# An antibody Fv against a Paraburkholderia zinc-finger protein

The surface covered by the binder was mostly helical, with a nonpolar stretch bordered by glutamate and arginine side chains. It belonged to a zinc-finger domain-containing protein from Paraburkholderia, of which this sequence may be a single domain.

Target: MSDLHRQDRIDELVQKLSAMLTVTCGECGEPFRRMSDNIQDNYMWACADMARKLQDLILGTSKANRTTAENDHA

Starting Fv: VH: QVQLVQSGAEVKKPGASVKVSCRASGYTFTPNFFSWVRQAPGQGLEWMGWIAYGPDIKDYSQKLQGRVTMTTDTSTNTVYMELRTLQSDDTAVYYCARTSFLPGDDDDDFGFLVWGQGTTVTVSS VL: DVVMTQSPLSLPVTLGQPASISCRSSQSLLSSYGTTFLNWFQQGPGQSPRRLIYKASNRASGVPDRFSGSGSGTDFTLKISRVEAEDVGVYYCMQSLYFMFTFGGGTKVEIK

The two are predicted to dock like this:
């Protein structure tokens, strides 16, 4: 994955994760907190997964050149 | 500026299924949630369910549970609603609507901010 | 489920005069942060709904200032200060605090 493509992917994940977490916070989060416990948990797991993909793209850069197809999709 | 464009009108027989598409345009990354709302002729608005765009997180009205499936295709920016085992009282205009939870100076709120143009589904025997 | 009740069901109005629509919720829509999760929509003939008011009293972008919303807790009002021809249609209130979101039954506004 080129540096430009990796940076585009990072930008996309940051924007998505920021939007999803805003749903859970403050006054914007009032409807979220009234969802079932199961939906809240699944939602937070989706956010955590995005954060792990971001971490891999930023910190685990050892292997865009050999392992991109072998990993879970980022 | 986001627009929601829905697939064209459908005529179905009782017992069939219909799948309505809703394509989001305007920018390359994502809306937050999509809801489906239907309106039978001469009637009010009925919420059917919602789906998060991307992750497989969704909930349906209890009335439609078991008959409805909502899915997303992030490669085409499209959300789908499939309603199975159609009856004559499923005749309605079906709308997709996008809810944004992002705070901002325009709309800092939850609600259906953008609506599709509607898709008429007619179930006739 | 949260039941939303609108009145009147039909509202004939005179151009240039004020109009008022009521909505009542079976549960308080006031959150612990002080936000009221009440929305108003307008649906013109043959058109998709459009949002007029969010958080009970805030006008959505592009909505004329002749529309105003008020109310708290369970009782809400939409007012049109001077009715214009394009204001005809059906108006719905909607609560967005509790999933599943619910709509009022609608109020048809028509010119006398």

All structures here were modeled, so every effect on binding is a prediction rather than a measurement. Binder residues carry H: for the heavy chain or L: for the light, target residues have no prefix, and numbering is sequential along each chain. Each round applied its swaps to the incumbent, the best design up to that point.

## Round 1: H:F29Y

H:Phe29, in CDR-H1, lay against Glu12 and Gln15 and was changed to tyrosine. The swap was predicted to be tolerated, with no real gain, and the starting design remained the incumbent. Tyrosine met the same residues, suggesting that the ring made the contact and the hydroxyl added little.

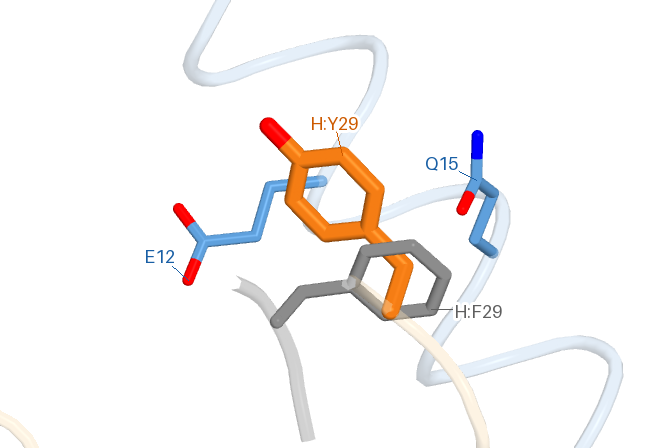
H:F29Y beside Glu12 and Gln15, with the old side chain gray, the new one orange and target residues blue. In every panel, a dashed line is a polar contact in that particular model; the discussion ignores those that don't recur across predictions.

## Round 2: L:Y33H/L:T35Y/L:Y98Q

In CDR-L1, L:Tyr33 covered Gly26, Glu27 and Glu30, while L:Thr35 hydrogen-bonded to Glu27. L:Tyr98, in CDR-L3, rested on Arg34. The triple swap ranked far lower and was dropped. It could not be placed reliably on the target. Tyrosine may have been too bulky to replace the threonine, but no swap could be blamed individually.

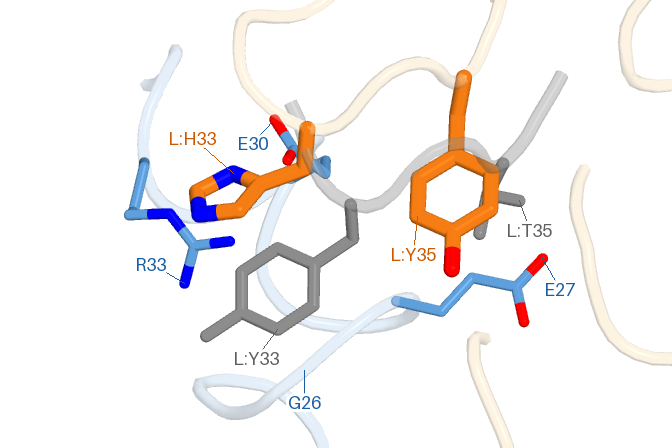
L:Y33H and L:T35Y with Gly26, Glu27, Glu30 and Arg33.

## Round 3: L:S31D/L:Y33H

L:Ser31, which touched Glu30, became aspartate, and the ring of L:Tyr33 over Gly26, Glu27 and Glu30 again became histidine. The predicted effect was negative, leaving the incumbent in place. No dependable pose emerged. Repulsion between the aspartate and Glu30 was plausible, though histidine had now featured in both setbacks.

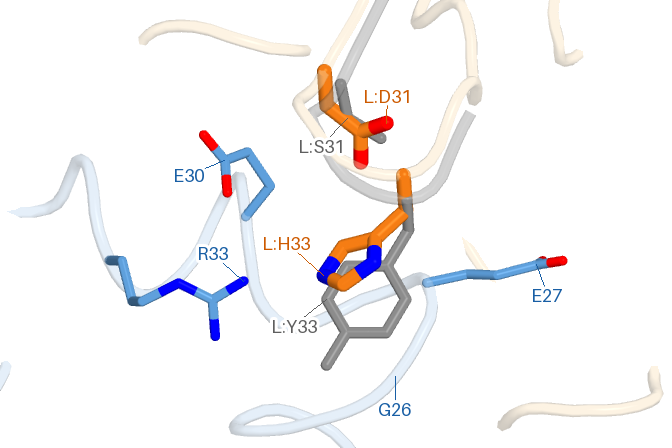
L:S31D and L:Y33H with Gly26, Glu27, Glu30 and Arg33.

## Round 4: H:F33V/L:S31T/L:S96L

H:Phe33 leaned on Tyr43, L:Ser31 met Glu30, and L:Ser96 grazed Pro31. Swapping all three left the ranking about level, and the incumbent stayed. Threonine and leucine preserved their predecessors' contacts. Valine no longer reached the target, and other heavy-chain contacts with Gln15, Val23 and Ala46 disappeared. The contacts did not explain why these losses cost so little.

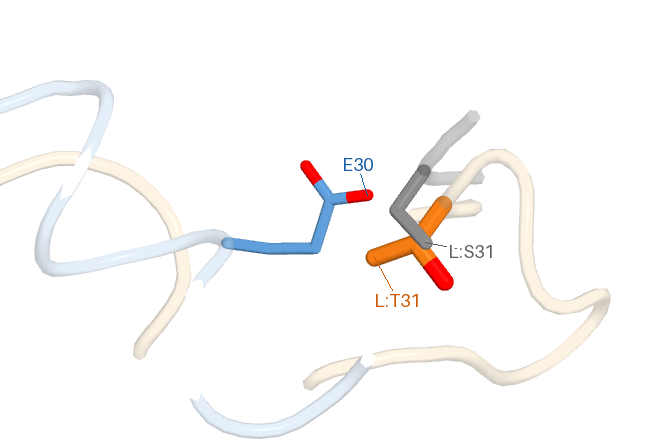
L:S31T next to Glu30.

## Round 5: H:P31I/H:D109P

Neither H:Pro31 in CDR-H1 nor H:Asp109 in CDR-H3 had a stable contact with the target. With isoleucine and proline in their places, the design came out ahead in the prediction and became the incumbent.

H:Ile31 brushed Lys16, and H:Pro109 settled against Cys28. H:Phe101 gained Thr22 and Cys28, while H:Pro103 left Cys28 and H:Asp107 came near the like-charged Glu27. Added nonpolar packing and a rearranged CDR-H3 may have helped, but the credit belonged to the pair.

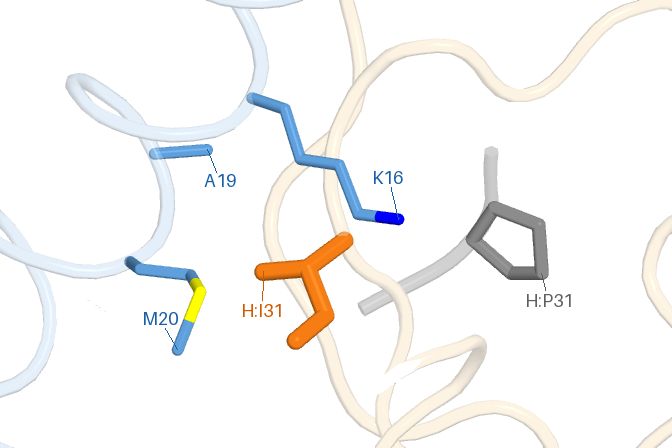
H:P31I near Lys16, Ala19 and Met20, with the old binder superimposed on the new pose.

## Round 6: H:G54D/L:Y33T/L:F37L

H:Gly54, in CDR-H2, had no regular target partner. L:Tyr33 lay over Gly26, Glu27 and Glu30, and L:Phe37 over Glu30 and Pro31. The combined swap was predicted to be severely damaging and was discarded. Its position on the target was uncertain. Removing neighboring rings together may have stripped too much packing, although replacing the flexible glycine could also have strained CDR-H2.

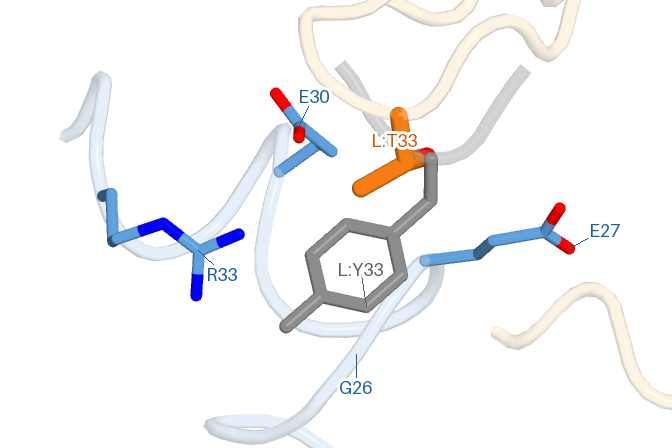
L:Y33T with Gly26, Glu27, Glu30 and Arg33.

## Round 7: H:P55I/L:F37R

H:Pro55, in CDR-H2, sat against Met20, Ala46 and Met50, and L:Phe37 against Glu30 and Pro31. The variant was far inferior by the score, so the incumbent stood. Isoleucine kept Met20 and Ala46 but lost Met50. Arginine hydrogen-bonded to the backbone of Glu27 and gave up the ring's packing. Probably the polar bond could not repay the nonpolar surface lost across the two sites.

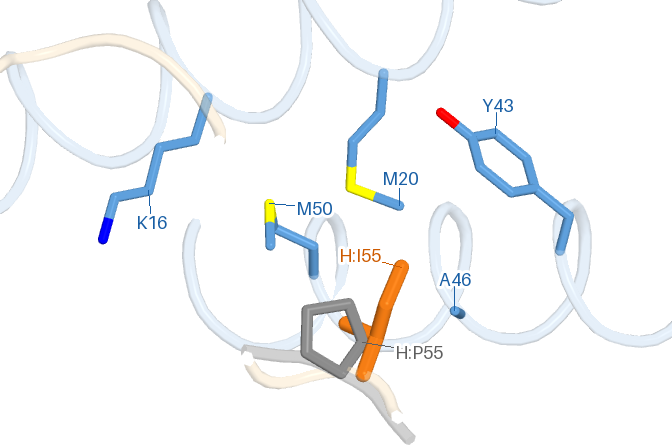
H:P55I among Lys16, Met20, Tyr43, Ala46 and Met50.

## Round 8: H:D107N/L:T35D

Both swaps concerned Glu27, which had the negative charge of H:Asp107 nearby and a hydrogen bond from L:Thr35. The pair came out far behind in the prediction and was not kept. No trustworthy pose was found. Asparagine removed one negative charge, but aspartate put another in place of a hydrogen-bond donor, which seemed the likelier problem.

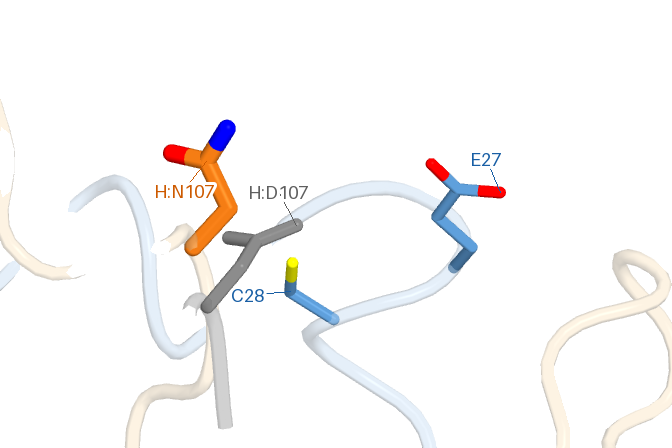
H:D107N near Glu27 and Cys28.

## Round 9: H:T30G

H:Thr30, in CDR-H1, only skimmed Ala19 in the incumbent. Replacing it with glycine was predicted to be advantageous, and the swap was carried forward.

Glycine lightly touched Gln15, Lys16 and Ala19, and H:Pro103 gained packing against Ser18 and Ala19. H:Asp107 was no longer close to Glu27, though H:Pro55 lost Ala46. Removing the side chain may have let the heavy-chain loops sit more comfortably along this helix.

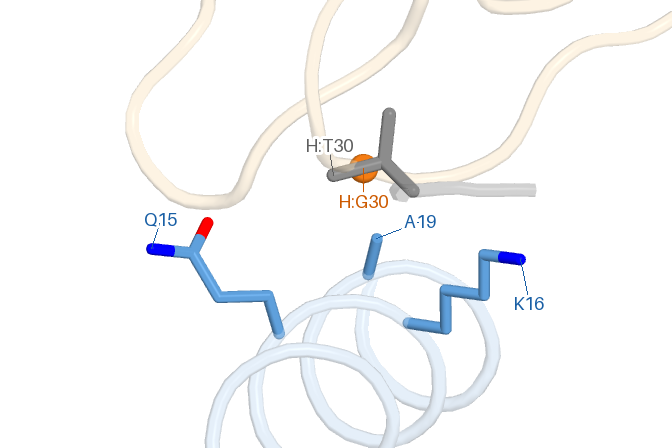
H:T30G beside Gln15, Lys16 and Ala19.

## Round 10: H:D108L/L:S96D/L:F99W

H:Asp108, in CDR-H3, lacked a steady partner. In CDR-L3, L:Ser96 was in slight contact with Pro31, and L:Phe99 covered Pro31 and Met35. The triple swap ranked higher and supplied the next incumbent.

Tryptophan covered the same residues, aspartate still grazed Pro31, and leucine just reached Cys28. H:Phe110 gained Cys28 but left Met35, and heavy-chain contacts with Val23 and Asn42 were also lost. A broader ring on a nonpolar patch and one less charge in CDR-H3 were both plausible benefits, neither tested alone.

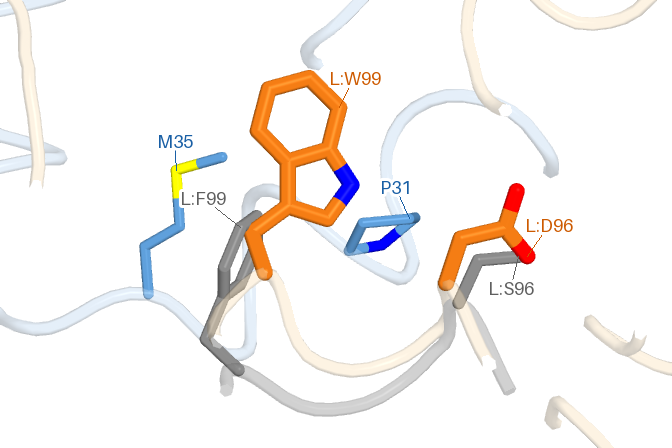
L:F99W and L:S96D with Pro31 and Met35.

## Round 11: H:F110Y

H:Phe110, in CDR-H3, nestled against Cys28 and Pro31 and was changed to tyrosine. The predicted effect was negative, and phenylalanine was retained. Tyrosine kept Pro31 but exchanged packing on Cys28 for a hydrogen bond to its backbone. A hydroxyl must shed water to enter an interface, and the bond apparently did not cover that cost.

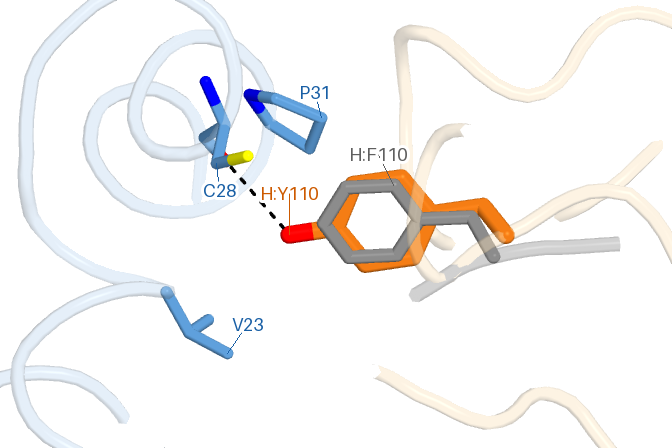
H:F110Y with Val23, Cys28 and Pro31.

## Round 12: H:P103A/L:L97P

H:Pro103 pressed on Ser18 and Ala19, and L:Leu97 on Glu30 and Arg34. Swapping both sent the design far lower in the ranking, and the incumbent held. The variant had no well-defined pose. Removing proline from CDR-H3 and adding it to CDR-L3 could have distorted either loop, besides reducing packing.

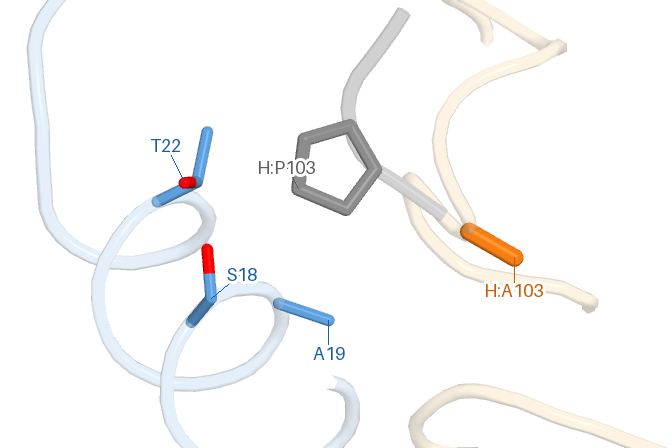
H:P103A near Ser18, Ala19 and Thr22, with the variant superimposed on the earlier design's pose.

## Round 13: H:F101M/H:F110Y

These CDR-H3 rings shared Cys28, with H:Phe101 also touching Val23 and H:Phe110 also touching Pro31. The double swap was inferior by the score and was set aside. Methionine lay on Ala19 and Val23, tyrosine merely brushed Glu27, and neither packed against Cys28. Since H:F110Y had already ranked lower alone, methionine's own effect was unclear.

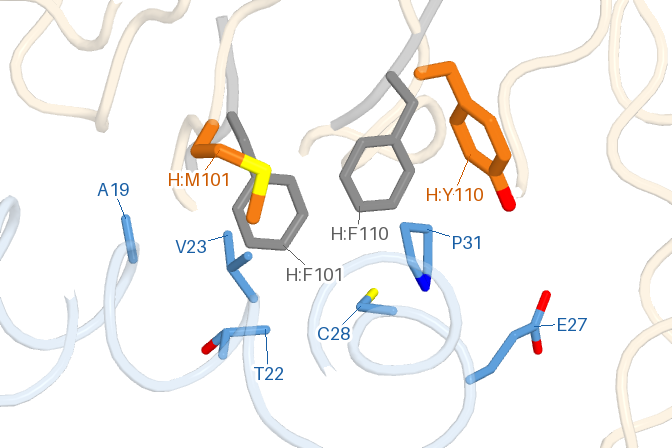
H:F101M and H:F110Y with Ala19, Thr22, Val23, Glu27, Cys28 and Pro31.

## Round 14: H:I57T/H:F101P

H:Ile57, in CDR-H2, rested against Tyr43, and H:Phe101 against Val23 and Cys28. Their joint replacement was predicted to be highly damaging and went no further. Threonine maintained the Tyr43 contact, but proline only grazed Ala19. H:Phe110 shifted from Cys28 to Met35, H:Pro103 lost Ala19, and H:Trp50 lost Ile39. This pattern suggested a disturbed CDR-H3, without clearing the threonine.

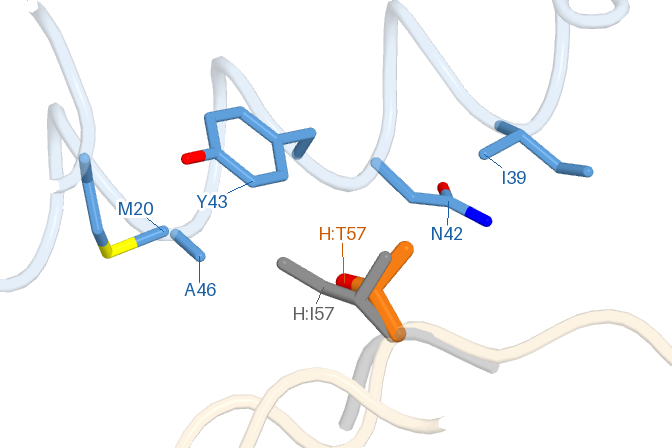
H:I57T among Met20, Ile39, Asn42, Tyr43 and Ala46.

## Round 15: H:L102R/L:Y33E

H:Leu102 had no lasting target contact in the incumbent, whereas L:Tyr33 still covered Gly26, Glu27 and Glu30. The pair ranked about even with the incumbent and was not adopted.

Arginine skimmed Ala19, and glutamate touched the tyrosine's former partners only lightly. H:Phe110 lost its packing, while L:Ser32 gained a backbone hydrogen bond to Glu30, L:Tyr98 bonded to Arg34, and L:Trp99 reached Val23. These gains may have offset the losses. Evidently L:Tyr33 was replaceable in this setting, even by an acid.

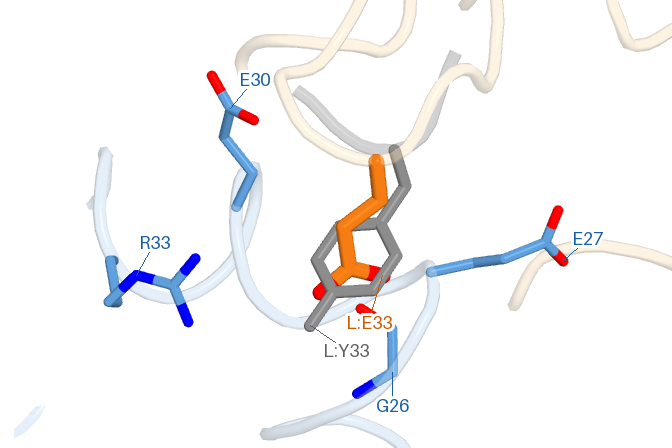
L:Y33E with Gly26, Glu27, Glu30 and Arg33.

## Round 16: H:P109I

H:Pro109, which had met Cys28 when introduced, no longer contacted the target consistently. Swapping it for isoleucine made little predicted difference, so proline stayed. Isoleucine found no steady partner either, suggesting that proline's rigidity was not essential here.

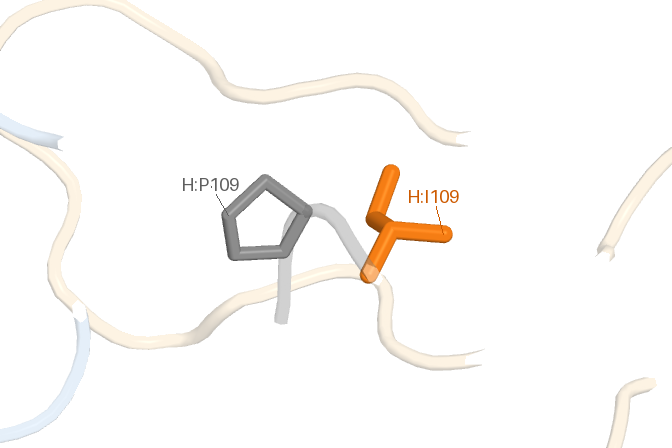
H:P109I, with the old binder superimposed on the new pose and no target residue near enough to draw.

## Round 17: H:G30W/H:P55Y/L:S32R

H:Gly30 lay lightly along Gln15, Lys16 and Ala19, H:Pro55 met Met20 and Met50, and L:Ser32 hydrogen-bonded to Glu30. With all three enlarged, the design came out behind in the prediction and was passed over.

Tryptophan packed against Gln15, and tyrosine added Ala46 to the proline's contacts. Arginine formed a salt bridge with Glu30 but approached the positive Arg33, and L:Lys55 lost its salt bridge to Glu27. Those electrostatic costs, or crowding by the rings, may have outweighed the added contact.

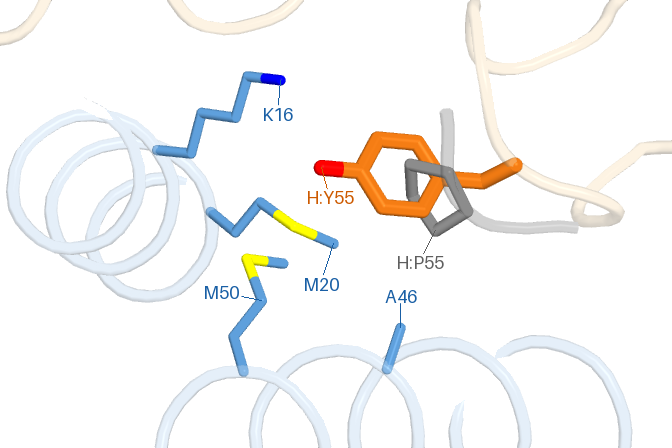
H:P55Y with Lys16, Met20, Ala46 and Met50.

## The final design

The round 10 incumbent was the best overall, carrying H:T30G/H:P31I/H:D108L/H:D109P/L:S96D/L:F99W. It ranked far higher than the starting Fv, and its interface was predicted with confidence.

Final Fv: VH: QVQLVQSGAEVKKPGASVKVSCRASGYTFGINFFSWVRQAPGQGLEWMGWIAYGPDIKDYSQKLQGRVTMTTDTSTNTVYMELRTLQSDDTAVYYCARTSFLPGDDDLPFGFLVWGQGTTVTVSS VL: DVVMTQSPLSLPVTLGQPASISCRSSQSLLSSYGTTFLNWFQQGPGQSPRRLIYKASNRASGVPDRFSGSGSGTDFTLKISRVEAEDVGVYYCMQDLYWMFTFGGGTKVEIK

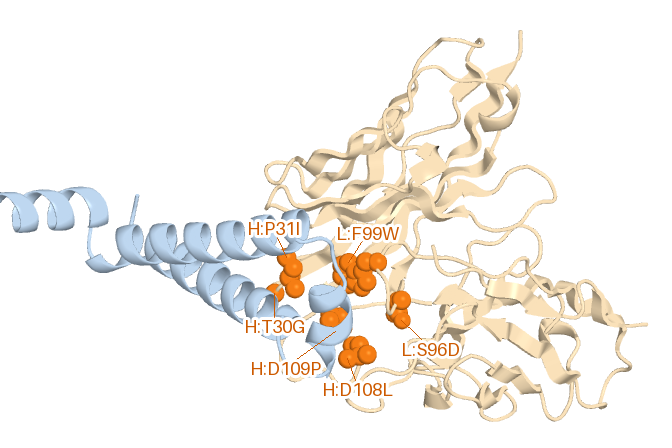
The final complex, with the target pale blue, the binder pale orange and side chains that differ from the start as orange spheres.

## What this target wants from a binder

The predictions favored nonpolar rings across the middle of the site: H:Phe101 on Val23 and Cys28, H:Phe110 on Cys28 and Pro31, L:Phe37 on Glu30 and Pro31, and L:Trp99 on Pro31 and Met35. Along the helix bearing Ala19 and Met20, they favored a side-chain-free H:Gly30, with compact nonpolar packing from H:Ile31, H:Pro55 and H:Pro103. H:Trp50 and H:Ile57 covered Ile39 and Tyr43, and L:Leu97 and L:Tyr98 covered Arg34.

At the acidic edge, the best model used the small hydrogen-bond donors L:Ser32 for Glu30 and L:Thr35 for Glu27, with L:Lys55 supplying a salt bridge to Glu27. H:Phe29 and H:Pro109 accepted the single swaps tried, and H:Phe33 and L:Tyr33 were replaceable in certain combinations.

The clearest swap to avoid was H:F110Y, which ranked lower on its own. Evidence from combined swaps also argued, less directly, against acids at L:Ser31 or L:Thr35, removal of the L:Phe37 ring, and proline at H:Phe101 or L:Leu97. Overall, the predictions favored preserving close nonpolar packing over trading it for an extra polar bond.